Side-chain changes in a minibinder against a C2H2-type domain-containing protein

The site on this C2H2-type domain-containing protein poses a mixed chemical problem: a strand edge offers backbone hydrogen bonds, while aromatic and methionine side chains lie among acidic and polar groups. A binder has to cover the greasy surfaces without stranding their polar neighbours. All structures and binding outcomes here come from a prediction model, and none is measured experimentally.

Target sequence: MGVAYNLTCKRCSYNQNVFLGIGFRYMYLTDILEWYEEPIGKERLREFSKDEITKHVCYHGLYLCNECKFLLNAVYLHLESHSDIYTNRYNCPRCSGVMPAKPIDDEIEAVALACPDCGHANLVCRSYMDWD

Starting binder, 93 residues: GRNARLYLILKGGNYFVRLINKKTNKVFKATVPDDEMKKALKEMSAKEFVEFLDDKKSKDGYSSSVKDILKDLEKSEGNDLDFLLFFFKHFIN

Here is the predicted structure of the unmutated complex.
């Protein structure tokens, strides 16, 4: 199951919608292959799909840039077989720094997130909608 | 609260869309060809996109319009139309 959240700053005009979790499109490799567009990860998906014992973790996550504190809402994809492992990686779209290997793992409503724009207040998080 | 649930899946070149008001149990259902969906998302405003979805509404007599679903939801900062367009853009591209 996935949840949609709105993140706002009390001090400035920062306002962002984010989508977190696992929906139906993330459940099977054959479905992920239809919508996944990043070329390197897509080729790795094809390769791993040939091995019936491949395990995957795929969900929509929130990455925190350690350098500039930008929040990136993006797909986490991890593939694992007997002999190979692949995990997708991102660079921060704002500062080009290497994003952490994993999204924020904690409940988003329980995490203190500084405003990416002003840095002077923590974001207010409000849930909106379930999604699949 | 989360007063709505959105289903979105691509199968066989079509998006199967279901939007459910969890308070009223009203359901919007539509099947939208992939190419039409992508064109709409590239070209339309949020208001135009809701009208596009309503034009694709299932004619089985049990589907409510997107507009009806959104009217019955608790207001969450007055951005329901923009939120819906943002969601579709986020997951289809």
């Amino acid at each position: 199951m996935g949840v949609a959240y709105n993140l706002t700053c009390k001090r400035c005009s920062y306002n962002q919608n984010v989508f977190l979790g696992i929906g139906f499109r993330y459940m099977y490799l054959t479905d992920i292959l239809e919508w996944y567009e990043e070329p390197i990860g897509k080729e790795r998906l094809r390769e791993f799909s040939k091995d019936e014992i491949t395990k995957h973790v795929c969900y929509h996550g929130l990455y925190l840039c350690n350098e500039c504190k930008f929040l990136l809402n993006a797909v986490y994809l991890h593939l694992e077989s007997h002999s190979d492992i692949y995990t997708n990686r991102y660079n921060c779209p704002r500062c080009s720094g290497v994003m952490p290997a994993k999204p924020i793992d904690d409940e988003i409503e329980a995490v203190a997130l500084a405003c990416p724009d002003c840095g002077h207040a923590n974001l207010v998080c409000r849930s909106y909608m379930d999604w699949d | 609260g989360r007063n709505a649930r959105l289903y979105l899946i691509l199968k066989g070149g079509n998006y199967f869309v279901r939007l459910i008001n969890k308070k009223t149990n009203k359901v919007f259902k539509a099947t939208v060809p992939d190419d039409e969906m992508k064109k709409a998302l590239k070209e339309m405003s949020a208001k135009e996109f809701v009208e596009f979805l309503d034009d694709k509404k299932s004619k089985d007599g049990y589907s409510s319009s997107v507009k009806d679903i959104l009217k019955d939801l608790e207001k969450s900062e007055g951005n329901d139309l923009d939120f819906l367009l943002f969601f579709f853009k986020h997951f289809i591209n």

Each trial modifies the baseline, the best design so far. Target residues are labelled as such; all others belong to the binder.

Trial 1. F83->M + F86->D replaces two helix 4 rings that touch target N17 and F19, with F83 also reaching target Y128 and M129. Predicted affinity rises sharply, and both changes are kept. M83 rests on target Y128, while D86 stays against target F19 and hydrogen-bonds to target N17. A small polar residue may suit that amide better, though neither change is tested alone.

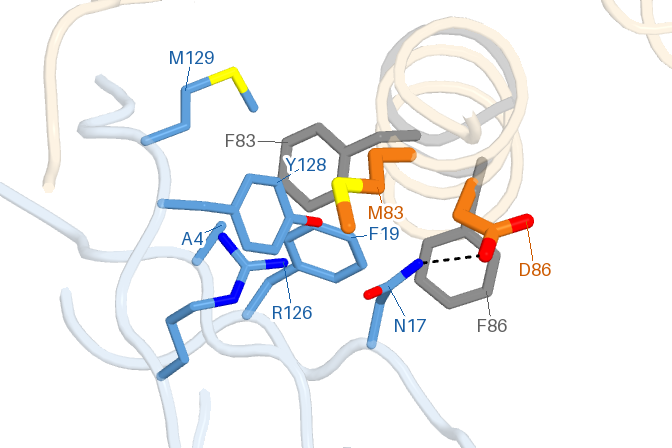
F83->M + F86->D, with old side chains gray, new ones orange, and target residues, including N17, F19, Y128 and M129, blue. Only one of the repeated predictions is pictured each time, with dashes for its possible hydrogen bonds; some don't hold up in repeat predictions, and the text doesn't count them.

Trial 2. H90->L alters a helix 4 histidine that contacts target F19 and N73 and hydrogen-bonds to target H60. The variant scores below the baseline. Leucine still touches target F19 and H60, so the likely cost is the lost hydrogen bond and contact with target N73.

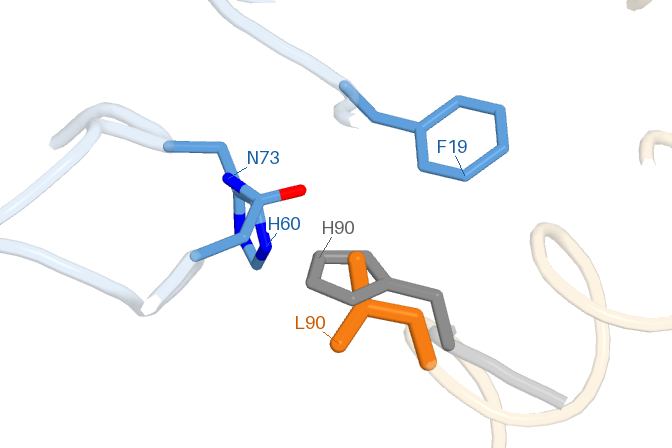
H90->L beside target F19, H60 and N73.

Trial 3. L81->P changes a helix 4 residue with no stable target contact. Predicted binding is improved, and P81 joins the baseline. Proline makes no stable contact either, but R2 gains a hydrogen bond to target S127 and M83 reaches target N17. Its rigid ring may help position the start of the helix.

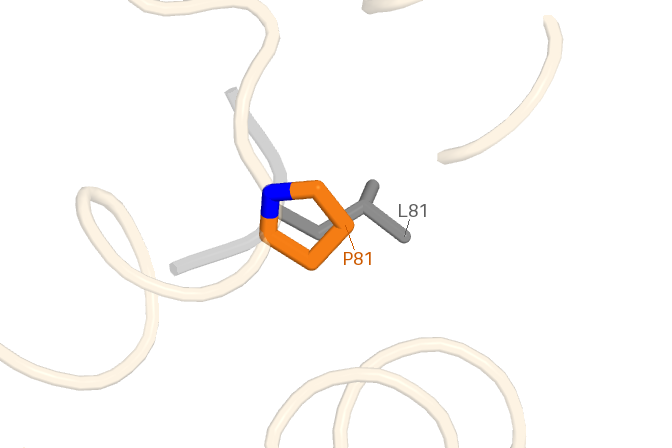
L81->P, with no target residue near enough to draw.

Trial 4. N93->Q lengthens the terminal residue, which hydrogen-bonds to target E37. Predicted binding is unchanged, and N93 stays. Glutamine only grazes target E37, suggesting that this bond contributes little.

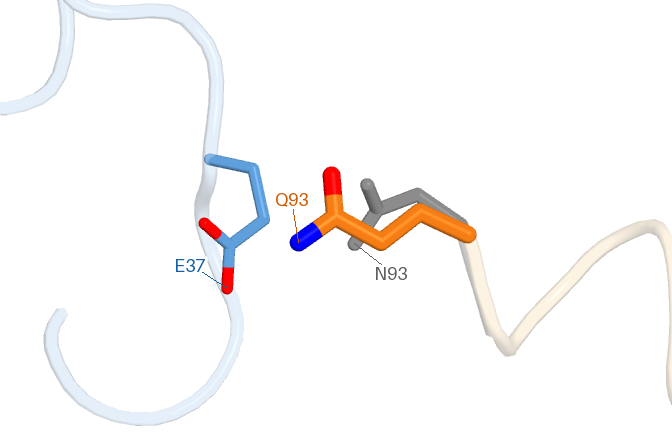
N93->Q near target E37.

Trial 5. R2->K + M83->F changes two sites. Loop residue R2 lies across target V3 and S127 through D130, forming a salt bridge with the last; M83 touches target N6, N17 and Y128. Predicted affinity falls, and the pair is dropped. K2 merely brushes target Y128, while F83 contacts target Y128 and M129. Lost packing at position 2 is a plausible cause, but is not isolated.

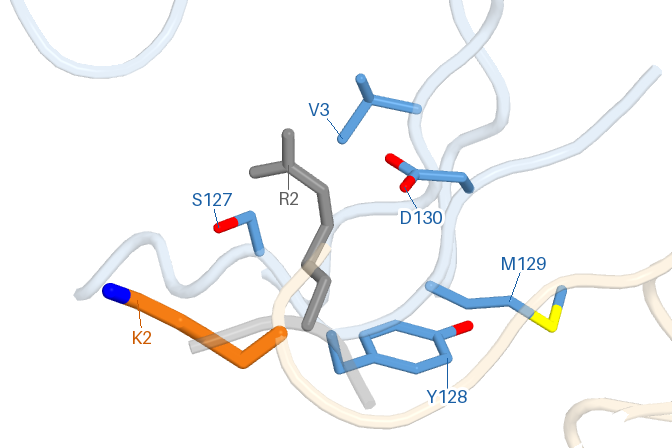
R2->K with target V3 and S127 through D130.

Trial 6. K38->R modifies a helix 1 residue lacking any lasting target contact. The variant scores level with the baseline and is set aside. R38 forms a salt bridge with target E37 as N93 lets go of it, so the effects may cancel.

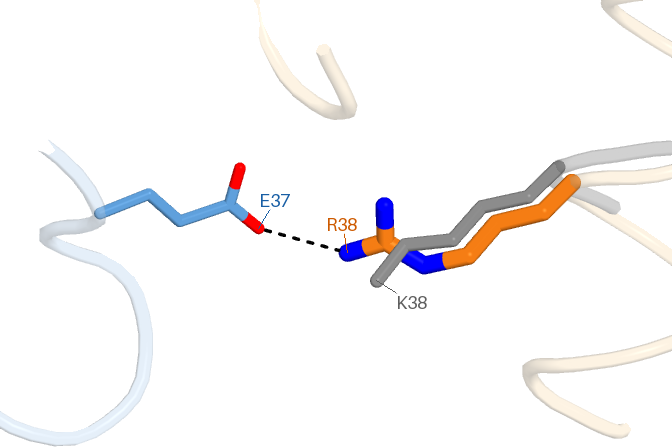
K38->R beside target E37.

Trial 7. K75->D + D86->S replaces a helix 3 lysine that skims target R126 and the aspartate against target N17 and F19. The pair is predicted to be harmless, but is not adopted. D75 remains marginal, and S86 preserves the hydrogen bond to target N17, which may matter more than charge there.

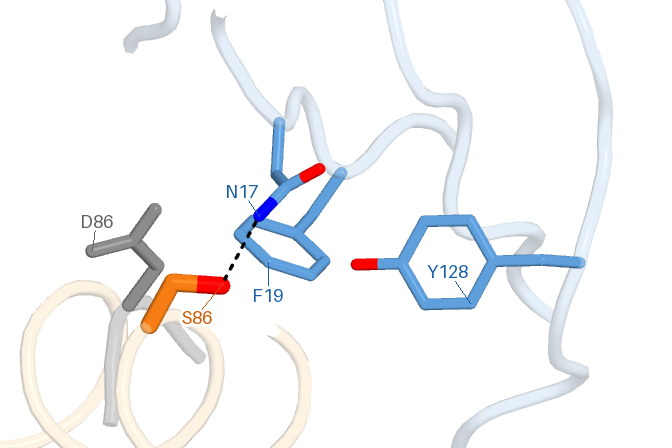
D86->S with target N17, F19 and Y128.

Trial 8. L6->K changes a strand 1 residue that lies against target M129 and pairs its backbone with target D130 and D132. Predicted binding is greatly reduced. Lysine retains all these contacts, so they do not explain the drop. The likely penalty is placing a charge in a sheltered, hydrophobic position.

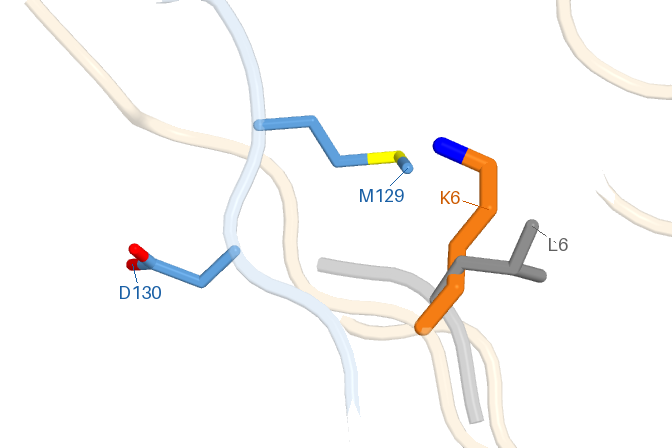
L6->K next to target M129 and D130.

Trial 9. R2->W puts an aromatic ring in place of the arginine spanning target V3 and S127 through D130. By the model, this variant is less likely to bind. Tryptophan keeps the hydrogen bond to target S127 but loses the salt bridge and the contacts with target Y128 and M129. Its rigid bulk may follow this surface poorly.

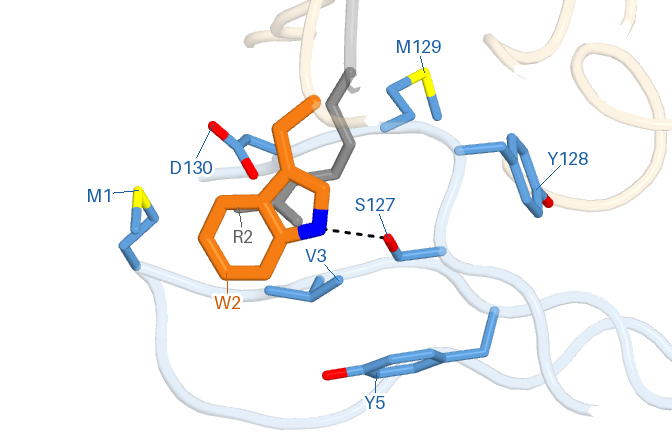
R2->W near target V3 and S127 through D130.

Trial 10. D86->Y + F91->W enlarges two helix 4 residues: D86 meets target N17 and F19, and F91 meets target F19, H60 and W131. Predicted affinity falls steeply. Y86 hydrogen-bonds to target Q16 and the target N17 backbone but leaves target F19. W91 gains target R25 and Y26 but leaves target H60, which also loses its hydrogen bond to H90. The larger rings may together displace the helix.

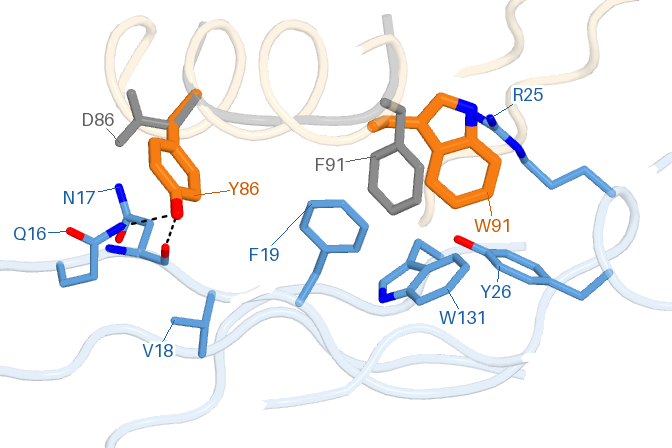
D86->Y + F91->W among target Q16, N17, F19, R25, Y26 and W131.

Trial 11. L10->R + M83->F changes a strand 1 leucine whose backbone bonds to target R25, and the methionine on target N6, N17 and Y128. Predicted affinity holds steady, and the baseline stands. F83 keeps the same partners, while R10 touches target E34 and W35 and forms a salt bridge with target E37. These added contacts bring no evident net benefit.

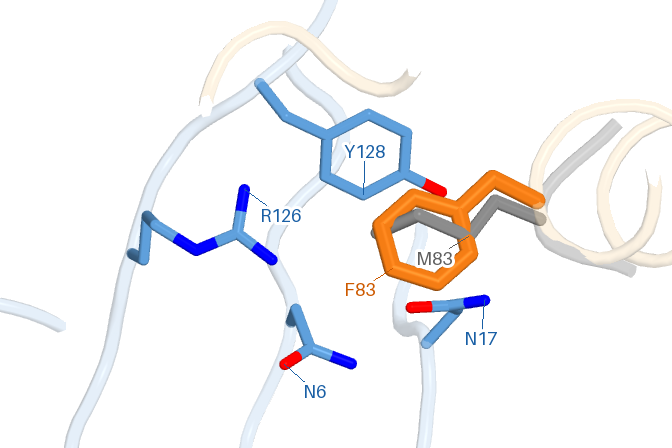
M83->F with target N6, N17, R126 and Y128.

Trial 12. D55->E + N79->L alters residues in helix 2 and a loop, neither in regular contact with the target. The pair scores above the baseline and is carried forward. E55 remains off the interface, but L79 settles onto target Y128 and M129, and the E77 backbone bonds to target R126. The new hydrophobic contact is a plausible reason, although E55 may contribute.

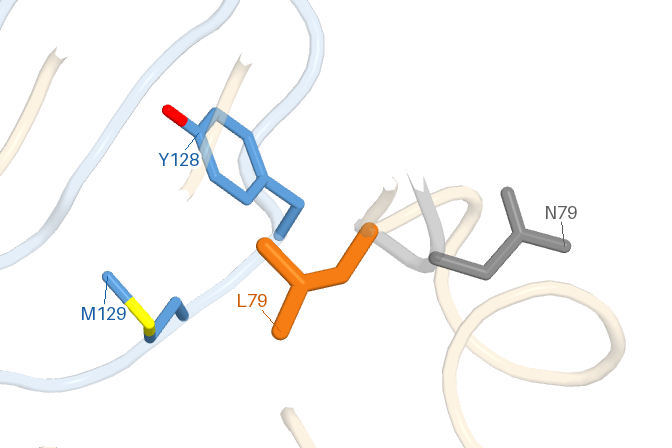
N79->L beside target Y128 and M129.

Trial 13. R5->K swaps a strand 1 residue that touches target M1 and D130 and forms a salt bridge with target D132. Predicted binding is unchanged, so R5 remains. Lysine keeps these interactions and adds target W131, suggesting that either positive side chain serves.

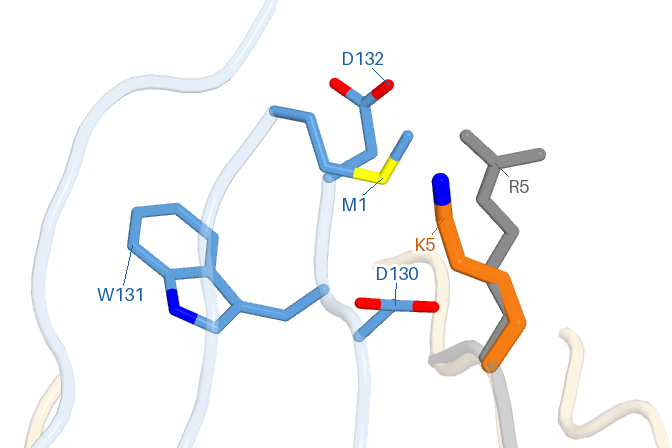
R5->K with target M1, D130, W131 and D132.

Trial 14. F91->N exchanges the ring against target F19, H60 and W131 for a small amide. The change is predicted to be harmful. N91 makes only a backbone hydrogen bond to target R25, and H90 loses its bond to target H60. Asparagine is probably too small and polar to cover this aromatic patch.

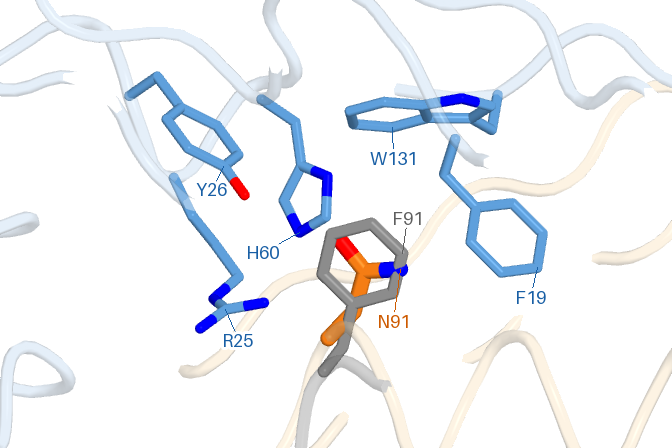
F91->N among target F19, R25, Y26, H60 and W131.

Trial 15. Y7->K + L79->F replaces a strand 1 tyrosine on target F24 and D132, and the leucine on target Y128 and M129. The variant scores about even with the baseline and is not retained. K7 loses target F24, and L8 loses its backbone bond to target D132. F79 covers the same residues as leucine, so either hydrophobic shape seems to fit.

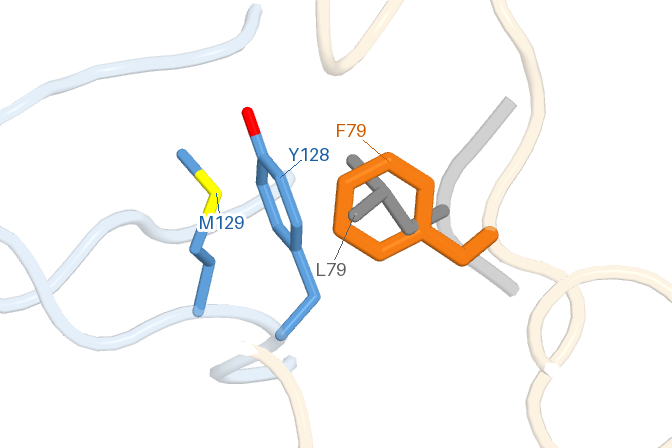
L79->F against target Y128 and M129.

Trial 16. R2->V + Y7->I replaces the arginine along target V3 and S127 through D130, and the tyrosine on target F24 and D132. Together they are predicted to be harmless, and the baseline stays. I7 keeps both partners, and V2 still lies along target S127 through D130. Packing at position 2 may therefore count for more than the salt bridge.

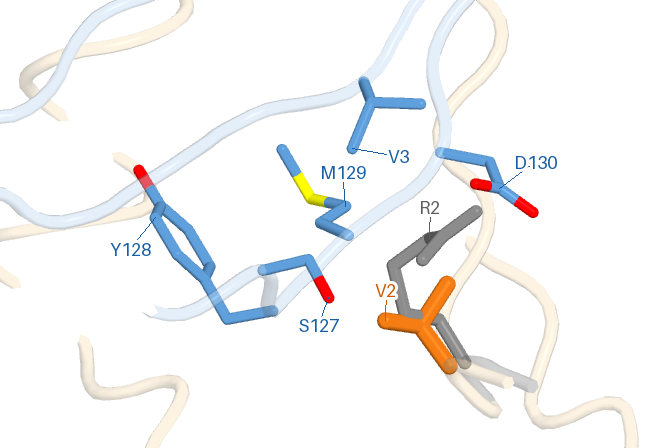
R2->V alongside target V3 and S127 through D130.

Trial 17. M83->I + H90->I changes the methionine on target N17 and Y128 and the histidine on target F19, H60 and N73. The variant scores far below the baseline. I83 keeps its partners, but I90 touches only target F19, and D86 and F91 each lose a contact. Lost polar interactions may combine with the cost of two beta-branched residues in a helix.

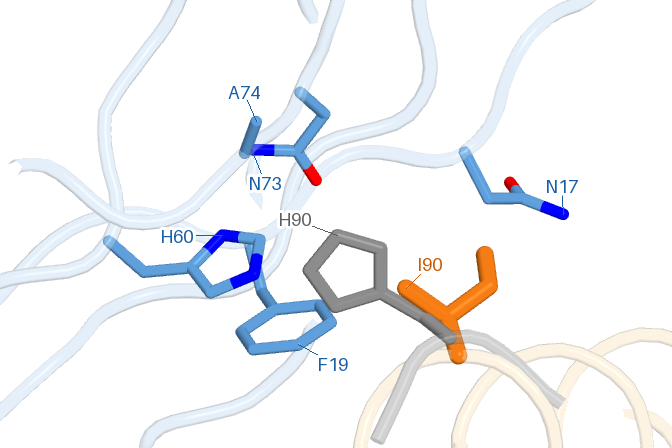
H90->I near target F19, H60 and N73.

Trial 18. E77->G + H90->R alters a helix 3 residue whose backbone bonds to target R126, and the histidine bonded to target H60. Predicted binding is reduced. G77 retains the backbone bond, while R90 hydrogen-bonds to target N73 and the target N17 backbone but loses target H60. The new bonds may not replace histidine's fit, and glycine may also loosen its helix.

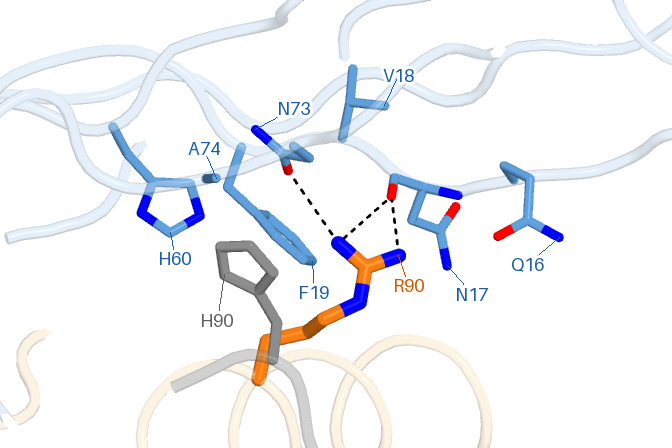
H90->R with target N17, F19, H60 and N73.

The best design comes from trial 12 and carries D55->E + N79->L + L81->P + F83->M + F86->D. Its predicted binding is greatly improved over the start, and its interface is modelled with confidence.

Final sequence: GRNARLYLILKGGNYFVRLINKKTNKVFKATVPDDEMKKALKEMSAKEFVEFLDEKKSKDGYSSSVKDILKDLEKSEGLDPDMLLDFFKHFIN

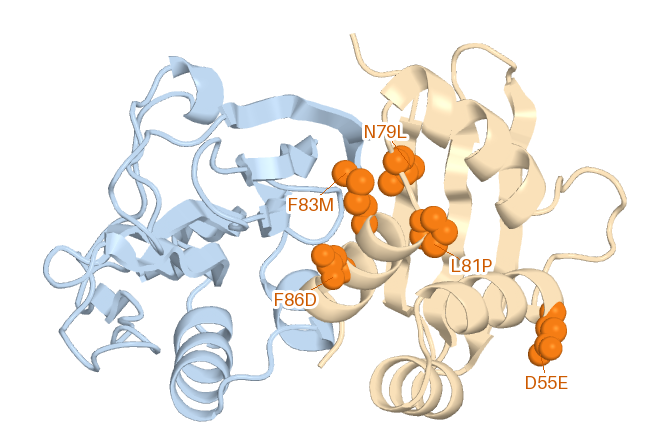
The final complex, with the target pale blue, the binder pale orange and side chains that differ from the start as orange spheres.

The predictions favor a binder that pairs the backbone of A4, L6 and L8 with target D130 and D132. Around that strand, they favor a hydrophobic residue at 6 and a side chain at 2 that follows target S127 through D130, with either arginine or lysine accepted at 5.

On helix 4, they favor phenylalanine at 91, alongside the unvaried F87, over target F19 and W131, and histidine at 90 bonded to target H60. Proline at 81 appears to help indirectly. Paired changes also support a hydrophobic residue at 79 over target Y128 and M129, methionine at 83, and a small hydrogen-bonding residue at 86 facing target N17.

The predictions disfavor lysine at 6, tryptophan at 2, a small polar residue at 91, each tested replacement of H90, and simultaneous larger rings at 86 and 91. Extra salt bridges to target E37 offer no predicted gain.